The target is UPF0102 protein R6G74_00620, from Actinomycetaceae.

Target sequence: MYQCETLHASIARSELAPLPASATTRELGEWGESVAAAYVREHGYQVLAQNWRCRRGEIDLICREEPSGALVAVEVKTRRGHNTVPAPLAVSLEKYRRLRCLLAQWLHADGAHYPDLAVDIVAVTVPTSGPVTIEHLRNAS

Starting minibinder sequence: GYHTVEDIKEVFAEVFKGTEIYDPENDEVTIEEIVAIVVVFGFKFLYDGEVVDTKNMTKKEIKELLKKIMA

In silico complex, binder last:
């Protein structure tokens, strides 16, 4: 059983693909998902799928967490620093249930065994200057 | 207690209400979608006068049970 845990990281801009100041909301989101994918790979996750879709919805990242082997749906939130009101990361019960149902649909097609199913949030914050910051809520049940 | 297939369909409606993907006029839940939910959440069904607990059943066993219930 995974404990709910919040982790923090900082990533130098030089380690990341450039993000133009003129980036649209869509471009910011796509960029943020690539940052989150790289982050989880460096933190003991194997990315199994990105932007997975079925007729019921979509999951940003589907991962296996090592060493537990848990199957994890990762919800990515990307935001600019000065436009973000500080608030605790949370998953609404509705969103949590939705993501678990979607993950069940993926698992049904995949066929592999996973001892646990979990949901994470990765929040990517892009400040006006300085490093990109990550807040990672593990097992946001 | 026990659940019905209609209870599972209500789960789908509740979980996905208000999303752009949800289409209530064409939202037929497939047996594969039901199997997937039953595997993750676990259910007890009434079949042939007996309550059958899907906990510890295989995916294949659950699918066969559901085919019988829905027949």
């Amino acid at each position: 059983m995974y404990q709910c845990e919040t982790l923090h990281a900082s990533i130098a801009r030089s380690e990341l693909a450039p993000l133009p100041a003129s980036a649209t909301t869509r471009e910011l989101g796509e960029w943020g998902e690539s940052v989150a994918a790289a982050y989880v790979r460096e933190h003991g996750y194997q990315v199994l799928a990105q932007n997975w879709r079925c007729r019921r919805g979509e999951i940003d990242l589907i991962c296996r967490e090592e060493p537990s082997g848990a199957l994890v749906a990762v919800e990515v939130k990307t935001r600019r620093g000065h436009n973000t009101v500080p608030a605790p990361l949370a998953v609404s019960l509705e969103k949590y249930r939705r993501l678990r149902c979607l993950l069940a649909q993926w698992l049904h097609a995949d066929g592999a065994h996973y001892p646990d199913l979990a949901v994470d949030i990765v929040a990517v914050t892009v400040p006006t200057s300085g490093p990109v910051t990550i807040e990672h809520l593990r097992n946001a049940s | 207690g026990y659940h019905t297939v209609e209870d599972i369909k209500e789960v789908f409606a509740e979980v996905f209400k208000g999303t752009e993907i949800y289409d209530p006029e064409n939202d037929e839940v497939t047996i594969e979608e039901i199997v997937a939910i039953v595997v993750v959440f676990g259910f007890k069904f009434l079949y042939d006068g007996e309550v059958v607990d899907t906990k510890n059943m295989t995916k294949k066993e659950i699918k066969e049970l559901l085919k019988k219930i829905m027949a």

All structures and outcomes here are computed predictions, plausible but untested by measurement.

## Thr30Ile

What happens when the starting binder, our first reference, takes the loop change Thr30Ile? Predicted affinity falls sharply. Thr30 only grazes the target's Arg55, so contacts hardly explain why the mutant cannot be placed reliably. Threonine may cap the start of helix 2, which isoleucine cannot do.

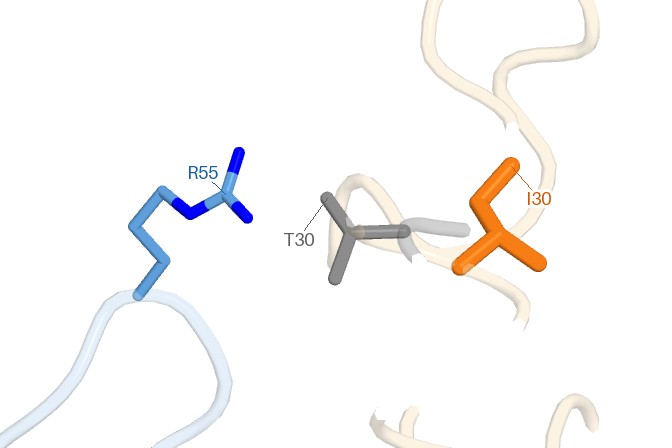
Thr30Ile near target Arg55, with the old side chain gray, the new one orange and target residues blue. Throughout, dashed lines are the polar contacts of just the one model drawn; a bond that most other predictions lack is treated as absent in the text.

## Lys59Pro

How does Lys59Pro fare in helix 3? It is superior by the score and becomes the reference. Lysine packs against and hydrogen-bonds to target His108, whereas proline just brushes Leu107 and His108. Some contacts disappear elsewhere, but binder Val39 gains target Ala104, and binder Val40 gains Arg100 and Cys101, suggesting that helix 2 seats better.

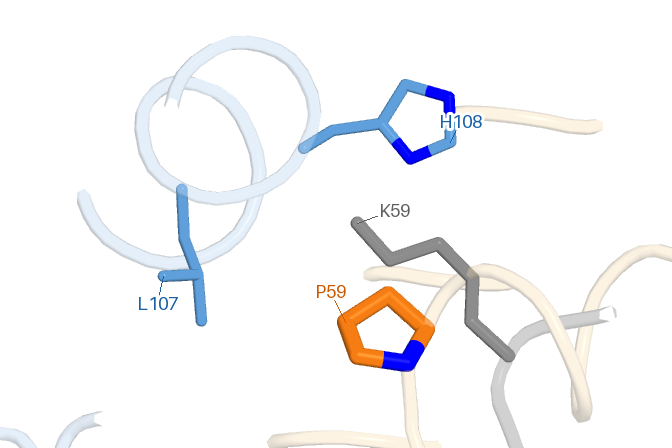
Lys59Pro beside target Leu107 and His108.

## Val40Ile

What does one extra carbon do, with Val40Ile in helix 2? The mutant is far inferior by the score. Valine rests on target Arg100 and Cys101, while isoleucine leaves no dependable binding arrangement. The fit here may be too tight for anything larger.

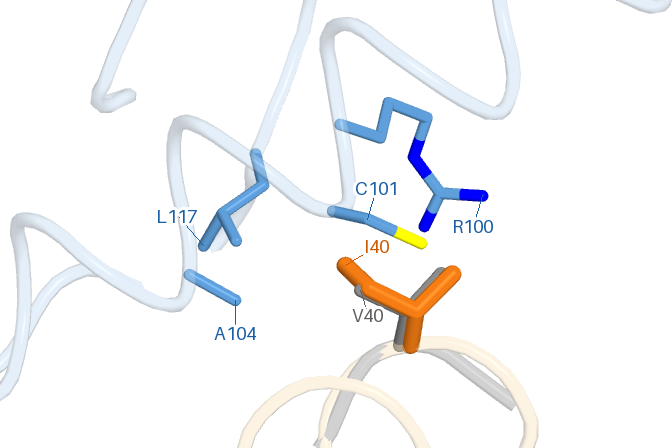
Val40Ile with target Arg100, Cys101, Ala104 and Leu117.

## Glu33Arg

And if Glu33Arg reverses a charge in helix 2? Predicted affinity falls steeply. Glutamate forms salt bridges with target Arg55 and Arg56. Arginine would probably repel both, and the mutant's placement is uncertain.

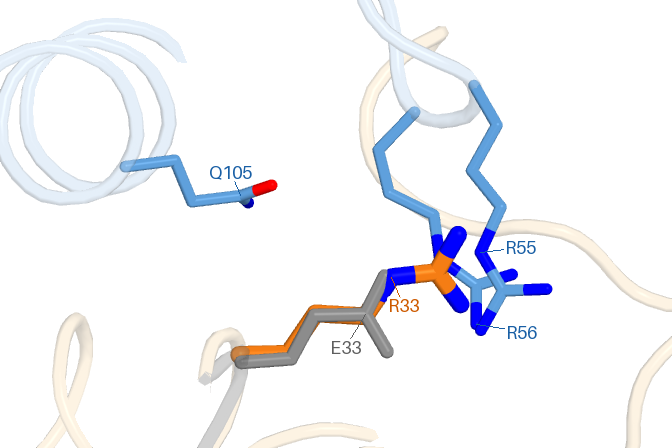
Glu33Arg overlaid on the reference pose, with target Arg55, Arg56 and Gln105.

## Val15Tyr

What about an aromatic ring in helix 1, through Val15Tyr? By the score, this is much inferior. Valine nestles against Arg97, Arg98 and Cys101 on a target helix. Tyrosine yields no convincing complex, perhaps because its ring holds the two helices apart.

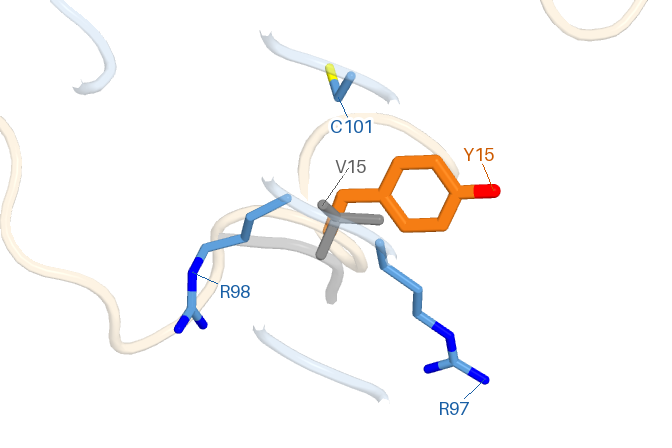
Val15Tyr facing target Arg97, Arg98 and Cys101.

## Ile21Tyr

How does the same ring do in a binder loop, as Ile21Tyr? Predicted affinity rises, and the change joins Lys59Pro in the reference. Isoleucine packs only against target Arg56; tyrosine keeps that contact, reaches Gly57 and adds a backbone hydrogen bond with Arg56. This target loop seems to have room for a broad, flat side chain.

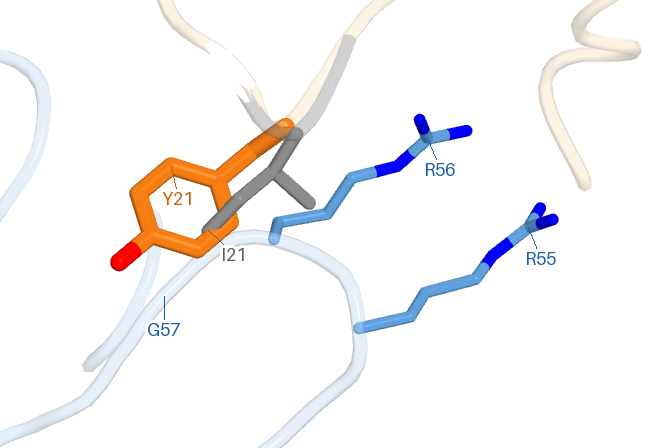
Ile21Tyr alongside target Arg55, Arg56 and Gly57.

## Val15Arg

Back in helix 1, what comes of the long, flexible side chain of Val15Arg? A large fall in predicted affinity. Valine's packing against target Arg98 and Cys101 gives way to an ill-defined complex. Size may again be the trouble, compounded by positive charge beside the target's arginines.

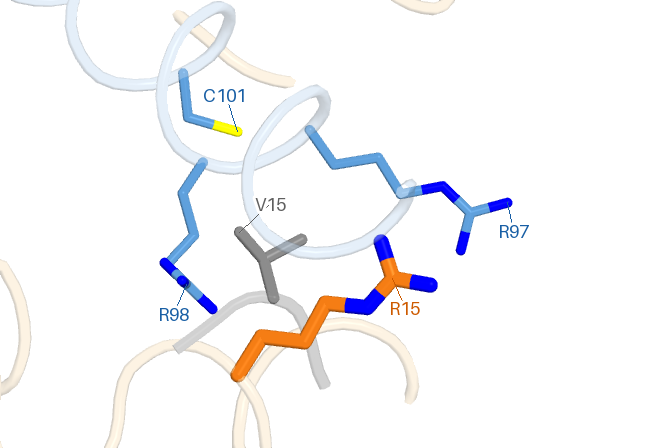
Val15Arg superimposed on the reference pose, with target Arg97, Arg98 and Cys101.

## Glu32Asn

Suppose Glu32Asn puts a shorter, neutral residue in helix 2: what then? The mutant is greatly inferior by the score. Glutamate lies against target His108, and with asparagine the binder finds no trustworthy position. That contact seems too modest to explain so much, so the negative charge may matter near this arginine-rich surface.

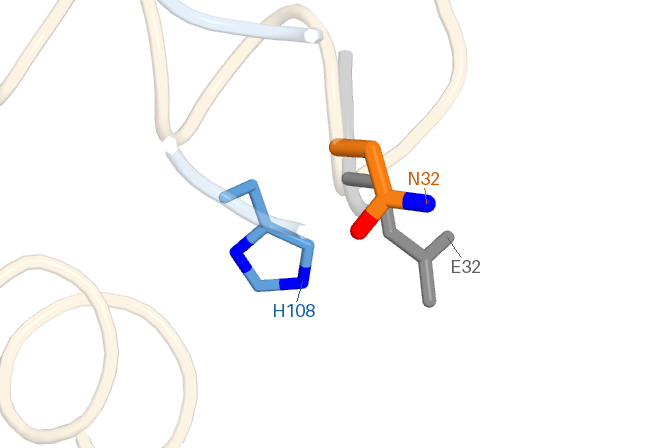
Glu32Asn laid onto the reference pose, beside target His108.

## Glu32Arg

Does a longer residue there, Glu32Arg, behave the same way or differently? Predicted affinity again falls a long way. Glutamate's contact with target His108 is replaced by no credible arrangement. Both replacements remove the negative charge, which points to charge more than length.

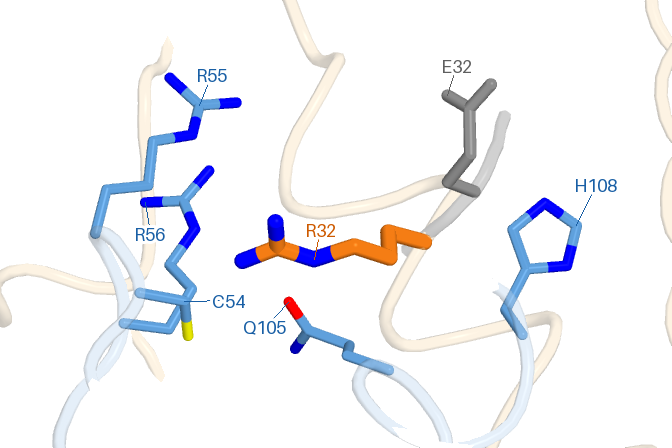
Glu32Arg overlaid on the reference pose, with target Cys54, Arg55, Arg56, Gln105 and His108.

## Glu28Pro

What does stiffening a loop with Glu28Pro do? It leaves the mutant inferior by the score. This position's backbone hydrogen bond moves from target Arg55 to Arg56, while binder Asp27 gains a salt bridge with the former and a backbone hydrogen bond with the latter. These contacts do not explain the decline; lost charge or loop strain might.

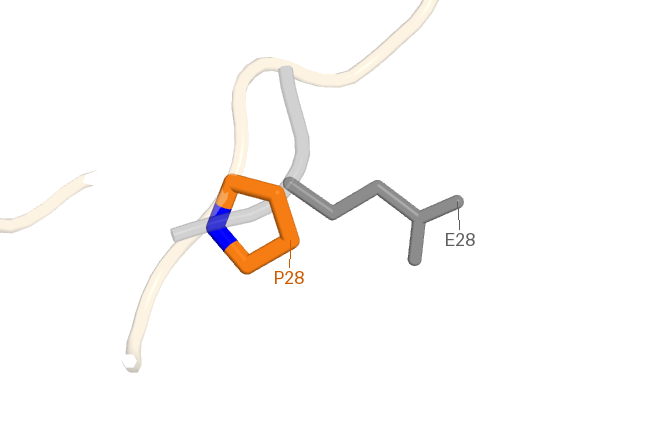
Glu28Pro, with no target residue near enough to draw.

## Val15Trp

Where does the largest side chain take us, with Val15Trp? Predicted affinity falls heavily. Tryptophan keeps target Cys101 but trades Arg98 for Arg97. Despite gains elsewhere, binder Phe16, Val39 and Val40 lose their packing against target Leu102, Ala104 and Arg100, respectively. The ring appears to fit at its neighbors' expense.

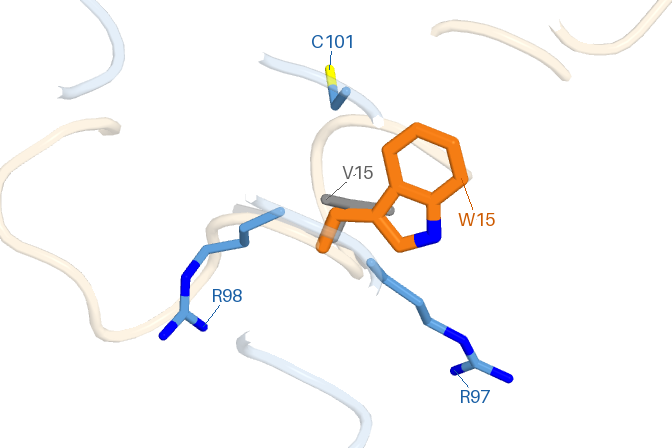
Val15Trp against target Arg97, Arg98 and Cys101.

## Glu33Trp

Aromatic rings can stack on arginines, so how does Glu33Trp compare? It is far inferior by the score. The salt bridges to target Arg55 and Arg56 cannot form, and no reliable complex emerges. Stacking apparently cannot stand in for charge pairing here.

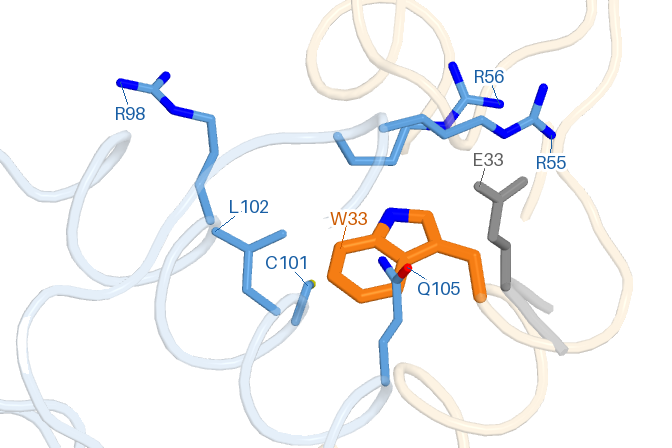
Glu33Trp set on the reference pose, among target residues including Arg55, Arg56 and Gln105.

## Thr19Ser

What if Thr19Ser trims a methyl group from a loop? The mutant is superior by the score, and the change is carried into the reference. Threonine leans on target Arg98, which serine scarcely reaches. However, binder Val15 and Lys17 gain backbone hydrogen bonds with Arg98, and Val15 exchanges target Cys101 for Arg97. The smaller residue may let the backbone settle closer.

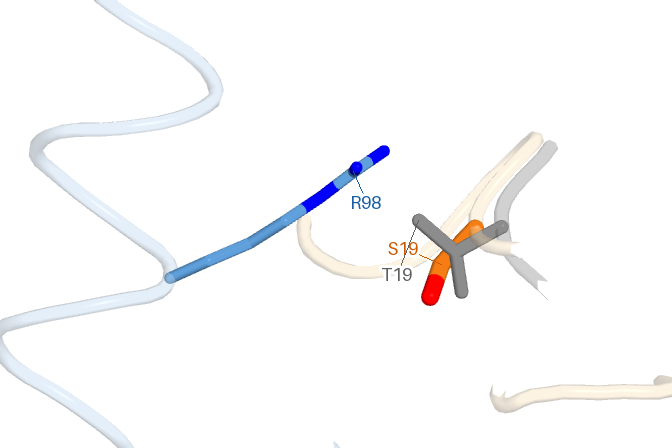
Thr19Ser next to target Arg98.

## Val15Trp with Ser19

With Ser19 in the binder, how does Val15Trp do? Predicted affinity falls sharply once more. Tryptophan retains target Arg97 and the backbone bond with Arg98, but its packing shifts from Arg98 to Cys101. Amid other gains and losses, binder Tyr21 loses its hydrogen bond with target Arg56, and binder Val39 again loses Ala104. Bulk here seems to disturb the wider interface.

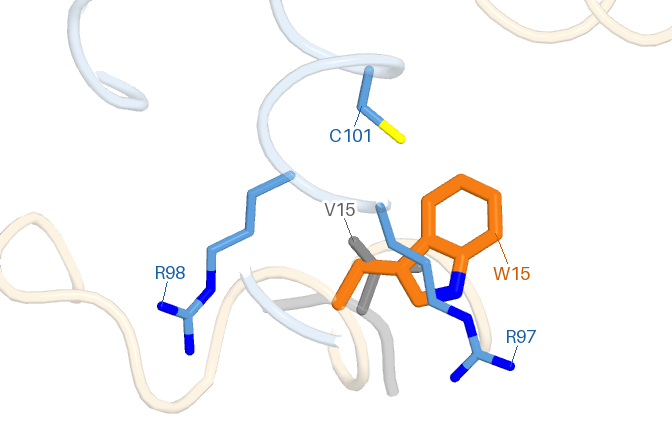
Val15Trp shown with target Arg97, Arg98 and Cys101.

## Phe12Gln

What follows when Phe12Gln swaps a ring for an amide in helix 1? By the score, the mutant is inferior. Phenylalanine lies against target Arg56, which glutamine merely skims. Nearby packing shifts toward target Cys101, and binder Tyr21 loses its backbone bond with Arg56. The ring probably helps hold that arginine in place.

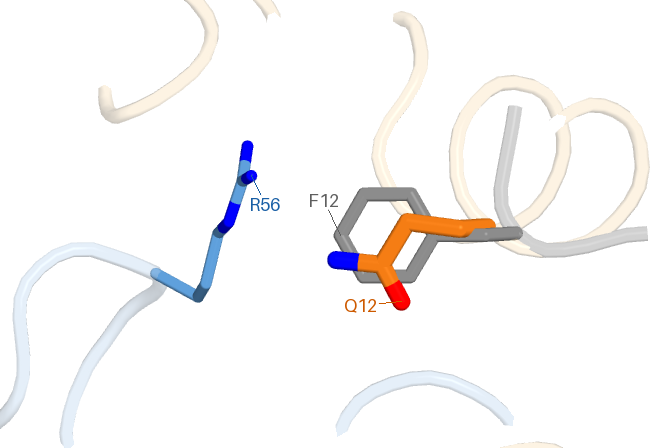
Phe12Gln near target Arg56.

## Glu33Gly

And removing a side chain altogether, with Glu33Gly? The fall in predicted affinity is large. Glycine cannot make the salt bridges to target Arg55 and Arg56, and the binder's position becomes doubtful. It may also loosen helix 2, but the missing carboxylate is what it shares with the arginine and tryptophan mutants.

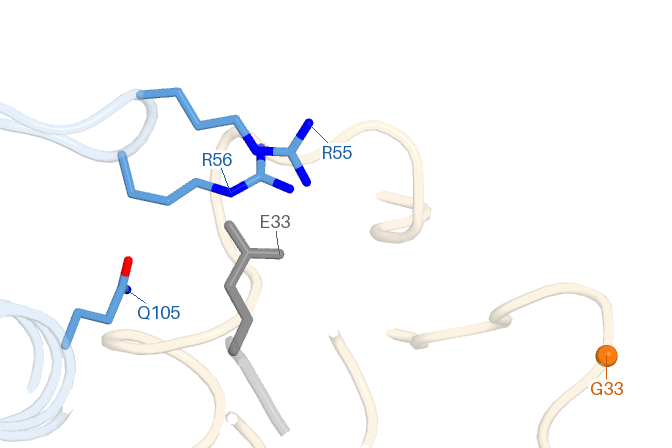
Glu33Gly superimposed on the reference pose, with target Arg55, Arg56 and Gln105.

## Lys63Glu

How does the charge reversal Lys63Glu play out in helix 3? Predicted affinity rises, making this the reference. Lysine hardly meets target His108, whereas glutamate packs against it and forms a hydrogen bond; binder Pro59 now rests on it too. A carboxylate can accept a hydrogen bond from histidine, which plausibly accounts for the gain.

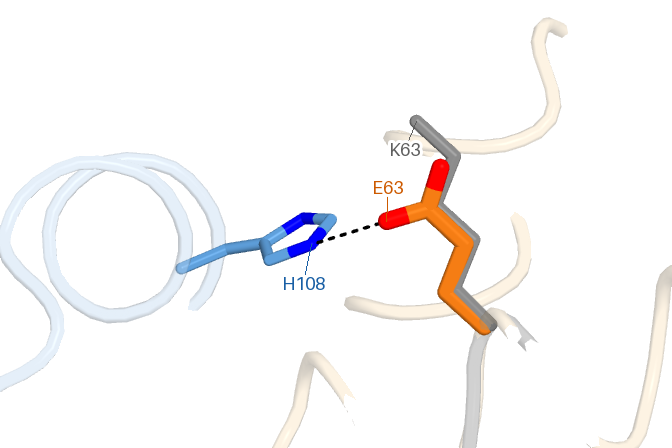
Lys63Glu beside target His108.

## What the target wants

The best design combines Thr19Ser, Ile21Tyr, Lys59Pro and Lys63Glu. It is far superior to the start by the score, and its interface is predicted with confidence.

Final sequence: GYHTVEDIKEVFAEVFKGSEYYDPENDEVTIEEIVAIVVVFGFKFLYDGEVVDTKNMTPKEIEELLKKIMA

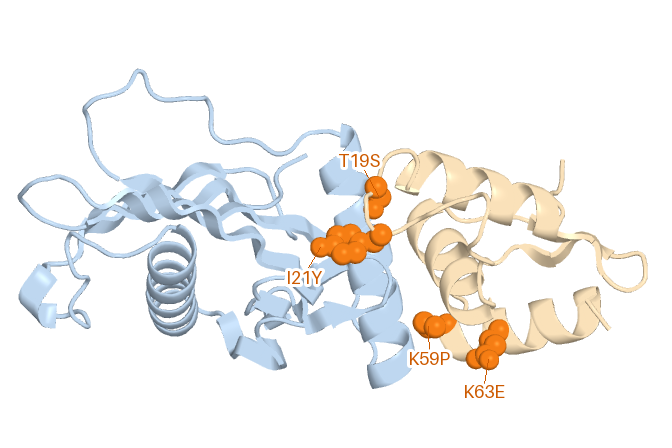
The final complex, with the target pale blue, the binder pale orange and side chains that differ from the start as orange spheres.

Around the target's Arg55 and Arg56 loop, the predictions favor acids and aromatic rings: binder Asp27 and Glu33 for salt bridges, and Phe12, Phe16, Tyr21 and Tyr22 for packing. They also favor keeping the binder's Glu28, Glu32 and Thr30, the last perhaps for its own fold.

Along the target helix from Arg97 to Ala104, they favor compact hydrophobic side chains, especially binder Val15 and Val40, with a small serine at position 19. Near target His108, they prefer binder Pro59 and Glu63 to lysines. The changes to avoid, by these predictions, are added bulk at binder positions 15 and 40, loss of the acids at 32 and 33, and removal of the ring at 12.